# Shaping a nanobody against a Rhodobacterales periplasmic protein

The target was a predicted secreted periplasmic protein from Rhodobacterales.

Target sequence: MLLFNRRWLLIGILPLMSCGFEPIYGTNKPADLIMGKIDVEVFDGRNAFEFRDRLIERLGALDGTPTYLLKYTSNIKSKNLTISKDNDVTRYTLQGETNFDLVDMASKKVVYTNTIVSNTAYSATAGTYPTAVAERDANIRLSRDMADKIVTLLLITAKDWLE

Starting nanobody, numbered sequentially along the chain: QVQLVESGGGSVQPGESLRLSCQASGRTFSDYQMAWYRQAPGKQRELVARINSDRWIVYGDSAWGRFTISRDNTRNTVYLQMTSLNVEDTAVYYCNGALDDLPPALSEDAYWGRGTQVTVSS

The predicted pose of the binder on its target:
Amino acid sequence: MLLFNRRWLLIGILPLMSCGFEPIYGTNKPADLIMGKIDVEVFDGRNAFEFRDRLIERLGALDGTPTYLLKYTSNIKSKNLTISKDNDVTRYTLQGETNFDLVDMASKKVVYTNTIVSNTAYSATAGTYPTAVAERDANIRLSRDMADKIVTLLLITAKDWLE
Amino acid sequence: QVQLVESGGGSVQPGESLRLSCQASGRTFSDYQMAWYRQAPGKQRELVARINSDRWIVYGDSAWGRFTISRDNTRNTVYLQMTSLNVEDTAVYYCNGALDDLPPALSEDAYWGRGTQVTVSS
């Protein structure tokens, strides 16, 4: 029993320990470490609302005092792709460029910074109202896409700025 | 009633700079999205830049990289800093204010200035 137990236990433990040693990935998944920890700077306007709403959806609502604050600035370029023979623009692109800082609320230091770029398009059809709706929908898509890219960067880089 | 008054237009040579100002009166400026439009001879009025807040700005293609919109809510003023001007920038520049982010043709509360002429000629 003891001699049996001693040798076979060591062999049995090694395979289980090897499977259990997947802790070299063994921190929590990046999402688990940052979920509910990041607040987002608040601004007025539909683009800012959709951007922040998407970030909170992906990063989780705060579960207490935030550890980090995401601060940002967004610039959008509107470019015509097609002009009709009647001088009406028929297609637009929007390019959004967002510069952001992730601020540690305890130290007040920027712990991560980056810039993301997103593009979308919409059609300017005949009629003012359909064109306005298409532009609004494109701005919403652009804002949410920029938010998604920021979440991806935060998840990929989290091990570099978490402690 | 809301009045918008543009200033700072004039004649310049290619490569020079101008700064346009738009003074608002009568209403709470900070609630407005502000914009600069322009209309060259024989062309439709086009967006140059729009600002909802200092953090969310839209530029027309012609303005990108050369023009900067900014606002001072304490002075009820919006600015357009124009650099590297060229002949295609010759137009009447209009200040616009609206309470929503719809195009001016759909906004019931949109206000327009009378415009200021910018002429770029060699």

All structures and effects described here were computed, and none was measured in an experiment.

## The CDR2 and CDR3 loops

The first variant combined R50K, R55N and L106F. In the starting nanobody, Arg50 formed a salt bridge with the target's Glu135, Arg55 lay against its Phe43 and Thr73, and Leu106 rested on its Tyr129 and Ala132. The combination was predicted to be strongly deleterious. No reliable bound structure emerged, and no single change could be blamed. The starting sequence remained the working design.

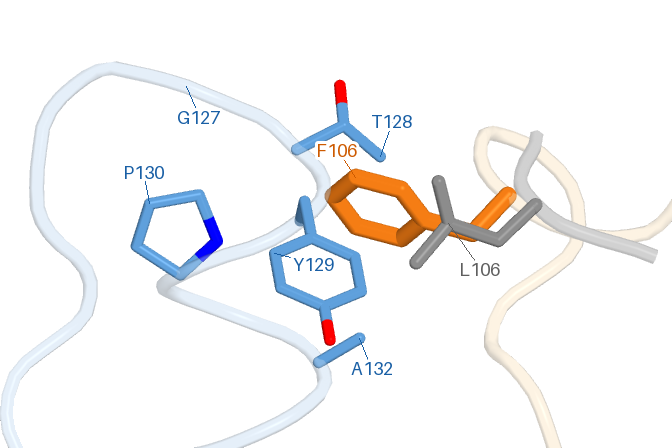
L106F is overlaid on the starting pose near target Tyr129 and Ala132, with the old side chain gray, the new one orange and target residues blue. Dashes in these pictures mark polar contacts in a single prediction; the text goes by what most predictions agree on, which may be fewer bonds.

L99P replaced a CDR3 leucine that had no consistent contact with the target. The predicted effect was severely deleterious. Contacts did not explain this, although proline restricts the backbone and may have distorted the loop.

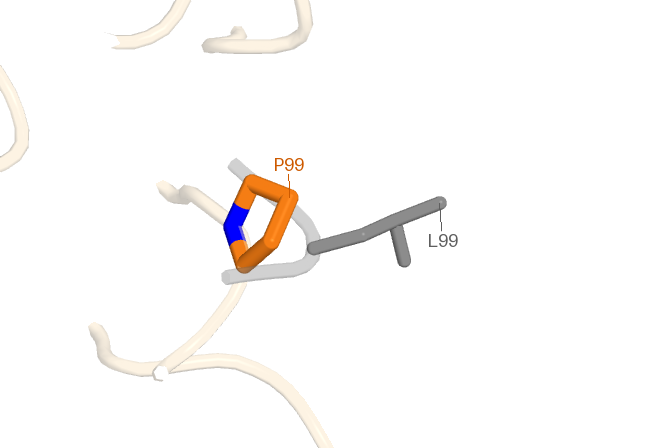
L99P is shown with no target residue near enough to draw.

W56Y altered CDR2, where Trp56 nestled among the target's Asn47, Ala48, Phe51, Tyr72, Ser74, Ile76, Ser143 and Met146 and hydrogen-bonded to Tyr72. Tyrosine was predicted to be highly deleterious. Its smaller ring probably could not fill this largely hydrophobic pocket between helices and a strand.

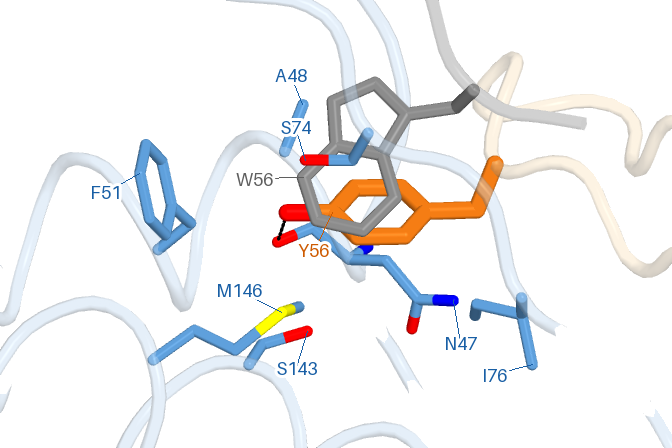
W56Y is shown among target residues including Phe51, Ile76 and Met146.

The next variant joined W56F in that pocket with I57T and L106E. The binder's Ile57 made backbone hydrogen bonds to target Ser74 and Ile76, while Leu106 met the helix carrying target Tyr129. Together the changes were predicted to be strongly deleterious. A smaller pocket residue or a charge on a nonpolar patch could have contributed.

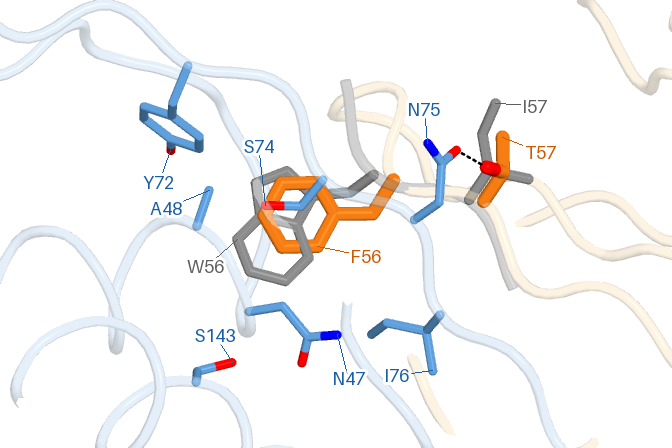
W56F and I57T appear beside target Tyr72, Ser74, Asn75 and Ile76.

## Along the target's strand

R55S shortened the binder arginine that covered target Phe43 and Thr73 and shared a backbone hydrogen bond with Ser74. On its own, it was predicted to be very deleterious. Serine can make the same backbone bond, so the long side chain probably mattered.

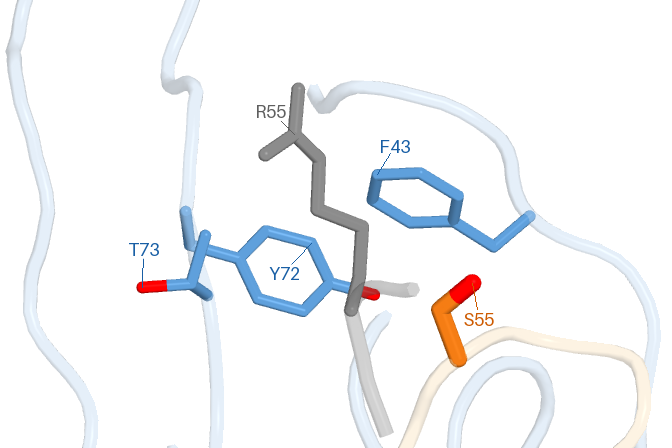
R55S is shown with target Phe43, Tyr72 and Thr73.

R50E and R55D reversed the charges of the arginines facing target Glu135 and Phe43, while L102F replaced a CDR3 leucine that only grazed target Arg136. The prediction for the set was sharply deleterious. Repulsion between binder Glu50 and target Glu135 was one plausible cause, and lost packing at position 55 another.

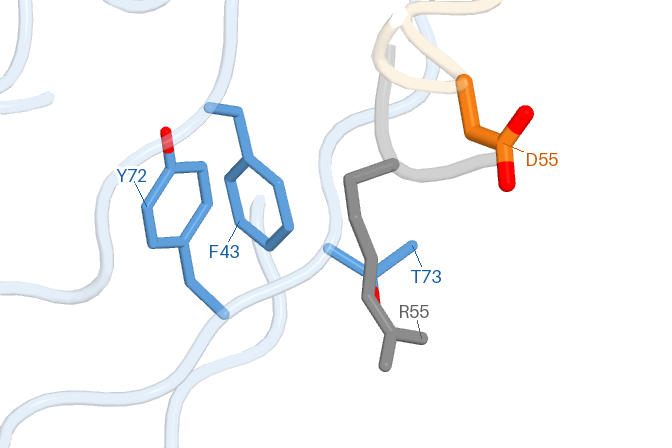
R55D is overlaid on the starting pose beside target Phe43, Tyr72 and Thr73.

R55Y put an aromatic ring in place of the arginine over target Phe43 and Thr73. It was predicted to be strongly deleterious. Bulk alone seemed insufficient, suggesting that arginine's flexible reach or its charge suited this surface.

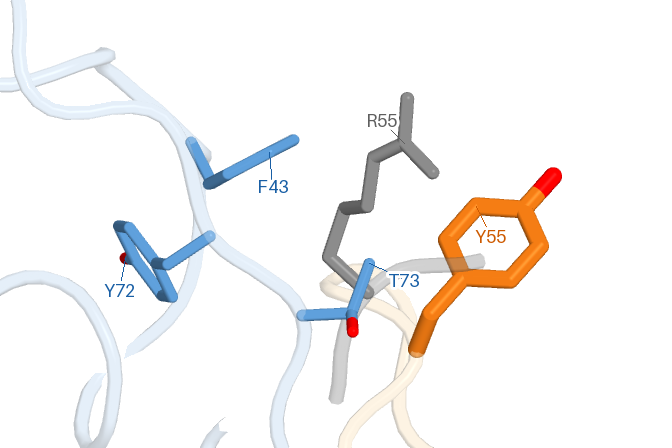
R55Y appears next to target Phe43, Tyr72 and Thr73.

Farther along CDR2, Y59N replaced a tyrosine whose backbone paired with target Ile76 and Ser78. A large deleterious effect was predicted. Asparagine favors an extended strand less than tyrosine does, which may have undermined the pairing.

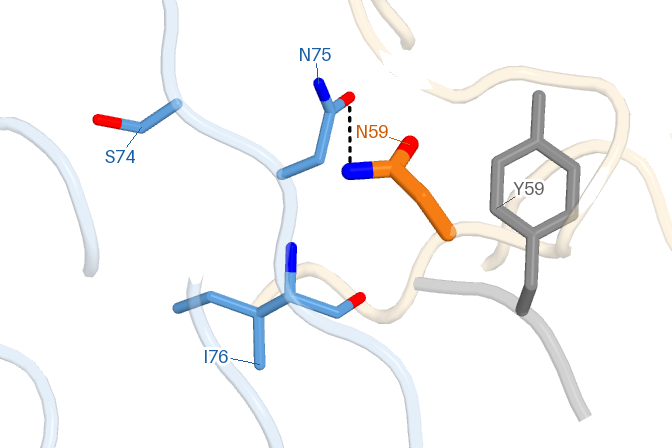
Y59N is shown with target Ser74, Asn75 and Ile76.

D54F changed a binder aspartate that just brushed target Thr73. This variant was predicted to be highly deleterious. So slight a contact offered little explanation, but aspartate often stabilizes turns and may have shaped the CDR2 tip.

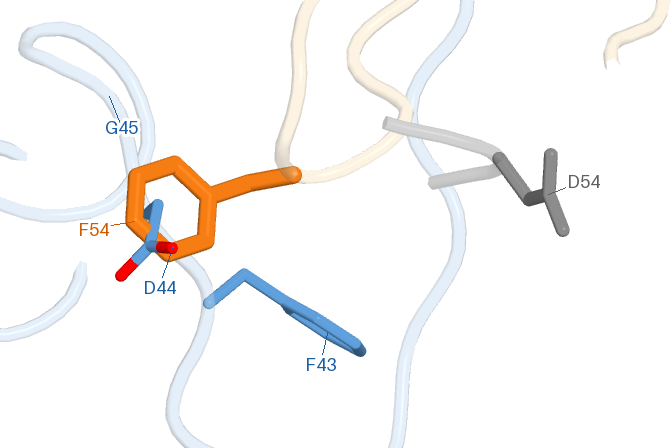
D54F is overlaid on the starting pose near target Phe43, Asp44 and Gly45.

I57V trimmed one carbon from the binder residue whose backbone paired with target Ser74 and Ile76. The change was predicted to be strongly deleterious. Valine suits strands and can make the same bonds, so the contacts left this unexplained.

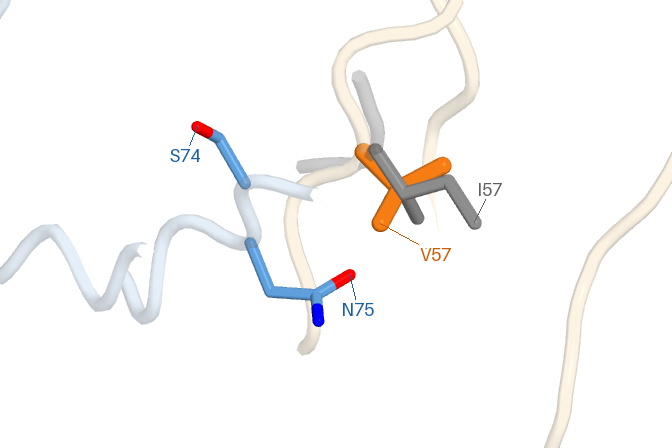
I57V appears beside target Ser74 and Asn75.

## CDR3 and the target's helices

L106W enlarged the binder leucine resting on target Tyr129 and Ala132. It was predicted to be neutral and was not carried forward. Tryptophan kept both contacts and also reached target Thr128, suggesting that this patch had room for a large ring but gained little from it.

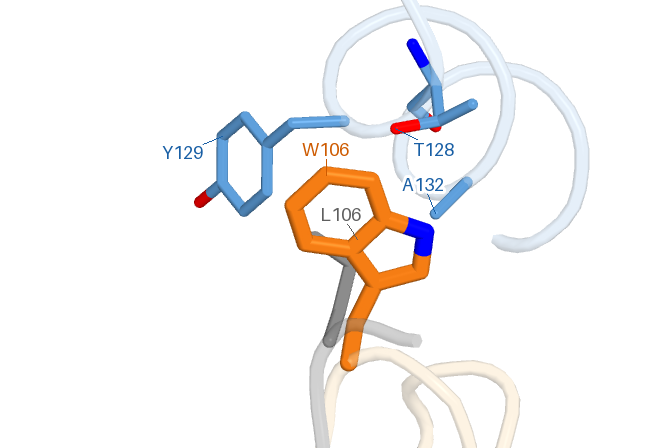
L106W is shown against target Thr128, Tyr129 and Ala132.

Another variant combined Y59N on the paired strand, D101N in CDR3 and L106I beside target Tyr129. The binder's Asp101 had lain against target Arg46 and formed a salt bridge with it. The trio was predicted to be severely deleterious. Y59N had been just as unfavorable alone, so the cost of removing the charge remained unknown.

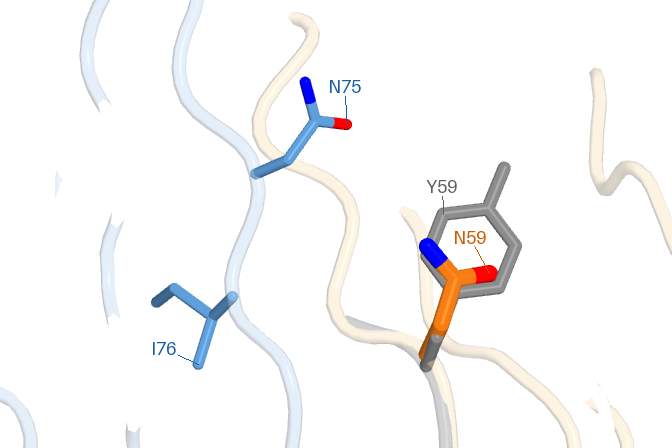
Y59N appears with target Asn75 and Ile76.

W56Y, D101K and L106S together altered the binder's contacts with the pocket, with target Arg46 and with target Tyr129. Their predicted effect was strongly deleterious. W56Y could have accounted for that by itself, though a lysine facing an arginine may have added repulsion.

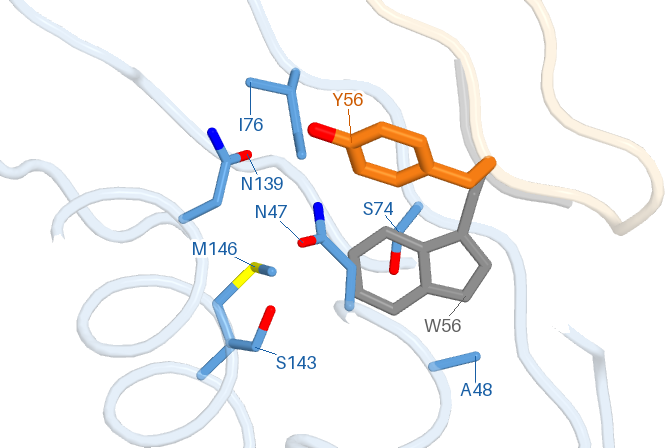
W56Y is overlaid on the starting pose near target Asn47, Ile76, Ser143 and Met146.

## The pocket and its rim

W56I exchanged the tryptophan lodged against target Phe51, Ile76 and Met146 for a branched aliphatic residue. Isoleucine was predicted to be very deleterious. Hydrophobic character apparently could not substitute for a broad, flat ring.

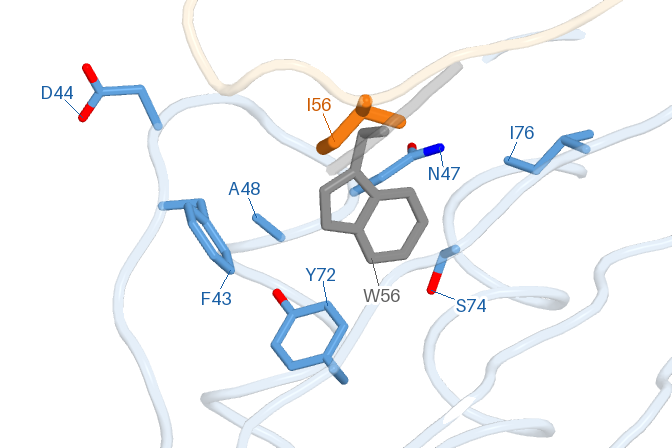
W56I is overlaid on the starting pose near target Asn47, Ala48, Tyr72 and Ile76.

W56F, this time alone, placed a phenyl ring where tryptophan had filled the pocket and hydrogen-bonded to target Tyr72. The result was predicted to be strongly deleterious. With tyrosine, isoleucine and phenylalanine all disfavored, the likeliest requirement was the size and shape of the indole.

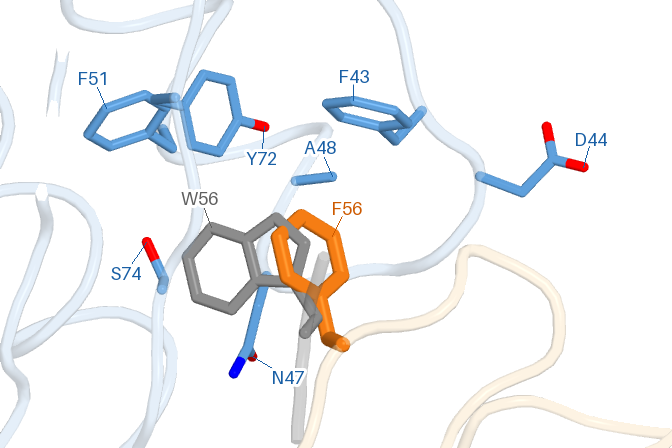
W56F is overlaid on the starting pose near target Ala48, Phe51 and Tyr72.

I57T introduced a small polar side chain where the binder's backbone paired with target Ser74 and Ile76. It was predicted to be deleterious, though less so than valine, and gave no dependable bound structure. Both replacements were smaller than isoleucine, hinting that size mattered here. The working design was still the starting sequence.

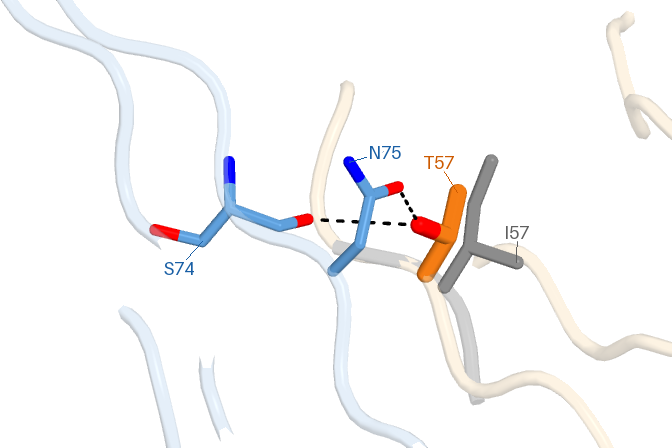
I57T is shown beside target Ser74 and Asn75.

D31S, I57Y and V58I came next as a group. The binder's Asp31, in CDR1, had no lasting target contact, Ile57 held the target strand through its backbone, and Val58 leaned on target Ile76. This variant was predicted to be strongly beneficial and became the working design.

The new Tyr57 kept the backbone bonds and added packing against target Thr73 and Asn75. Binder Ile58 stayed on target Ile76, and Ser31 lightly touched target Asp44. An aromatic ring lying across the paired strands was a plausible source of the gain, but none of these changes was tested alone.

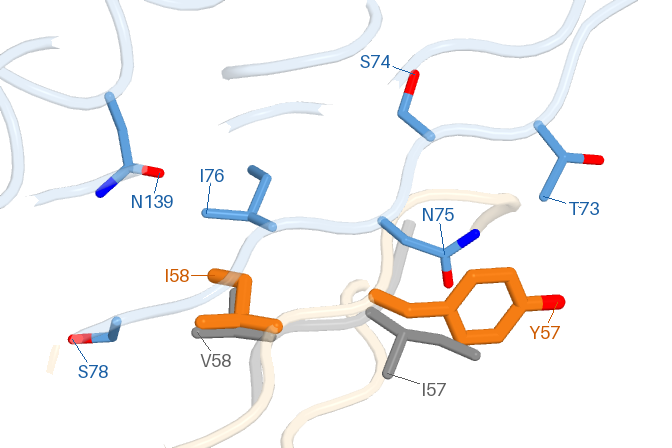
I57Y and V58I appear along target Thr73, Ser74, Asn75 and Ile76.

On that background, N52E replaced a CDR2 asparagine that only skimmed target Asn47. The change was predicted to be beneficial and was kept. Glu52 packed against target Asn47 and hydrogen-bonded to it, probably helped by its longer reach.

Other contacts shifted too. Binder Ser53 settled against target Asp44, and the framework's Trp64 reached target Ile76. Meanwhile, binder Arg50 lost its salt bridge to Glu135, and Trp56 lost its hydrogen bond to Tyr72, suggesting that neither bond was essential in this setting.

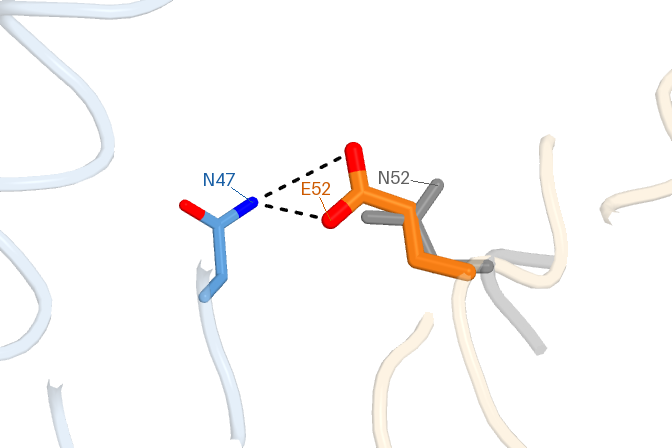
N52E is shown with target Asn47.

## The interface as a whole

The best design carried D31S, N52E, I57Y and V58I. Together these were predicted to be strongly beneficial relative to the start, and the interface was modelled with confidence.

Final sequence: QVQLVESGGGSVQPGESLRLSCQASGRTFSSYQMAWYRQAPGKQRELVARIESDRWYIYGDSAWGRFTISRDNTRNTVYLQMTSLNVEDTAVYYCNGALDDLPPALSEDAYWGRGTQVTVSS

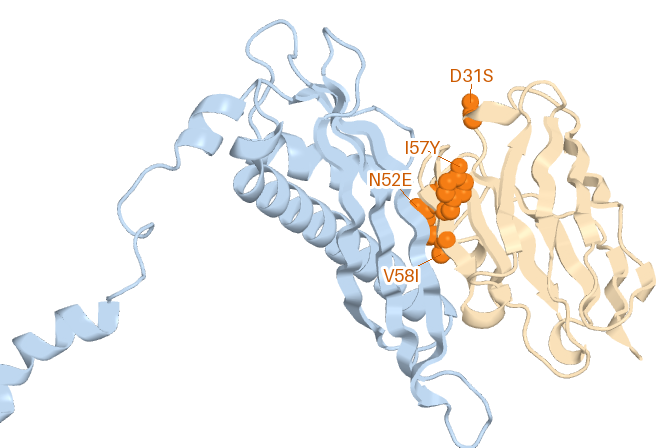
The final complex is shown with the target pale blue, the binder pale orange and the side chains changed from the start as orange spheres.

The predictions favored a binder whose CDR2 paired with the target strand at Ser74, Ile76 and Ser78 while seating Trp56 in the neighboring pocket. Around that tryptophan, they favored Asp54, a long Arg55 over target Phe43, and a strand-friendly Tyr59. An aromatic Tyr57 and a hydrophobic Ile58 were favored as a set with Ser31, and Glu52 supplied a polar side chain long enough to engage target Asn47.

Outside CDR2, the best design retained the acidic Asp101 against target Arg46, along with Pro103 and Leu106 on the helix bearing target Ala132. Binder position 106 also tolerated tryptophan. The framework's Asp61 and Trp64 extended the contact along the target strand, but were never varied.

The predictions argued against replacing the binder's Trp56 or Arg55, shrinking position 57, or introducing phenylalanine at 54, asparagine at 59 or proline at 99.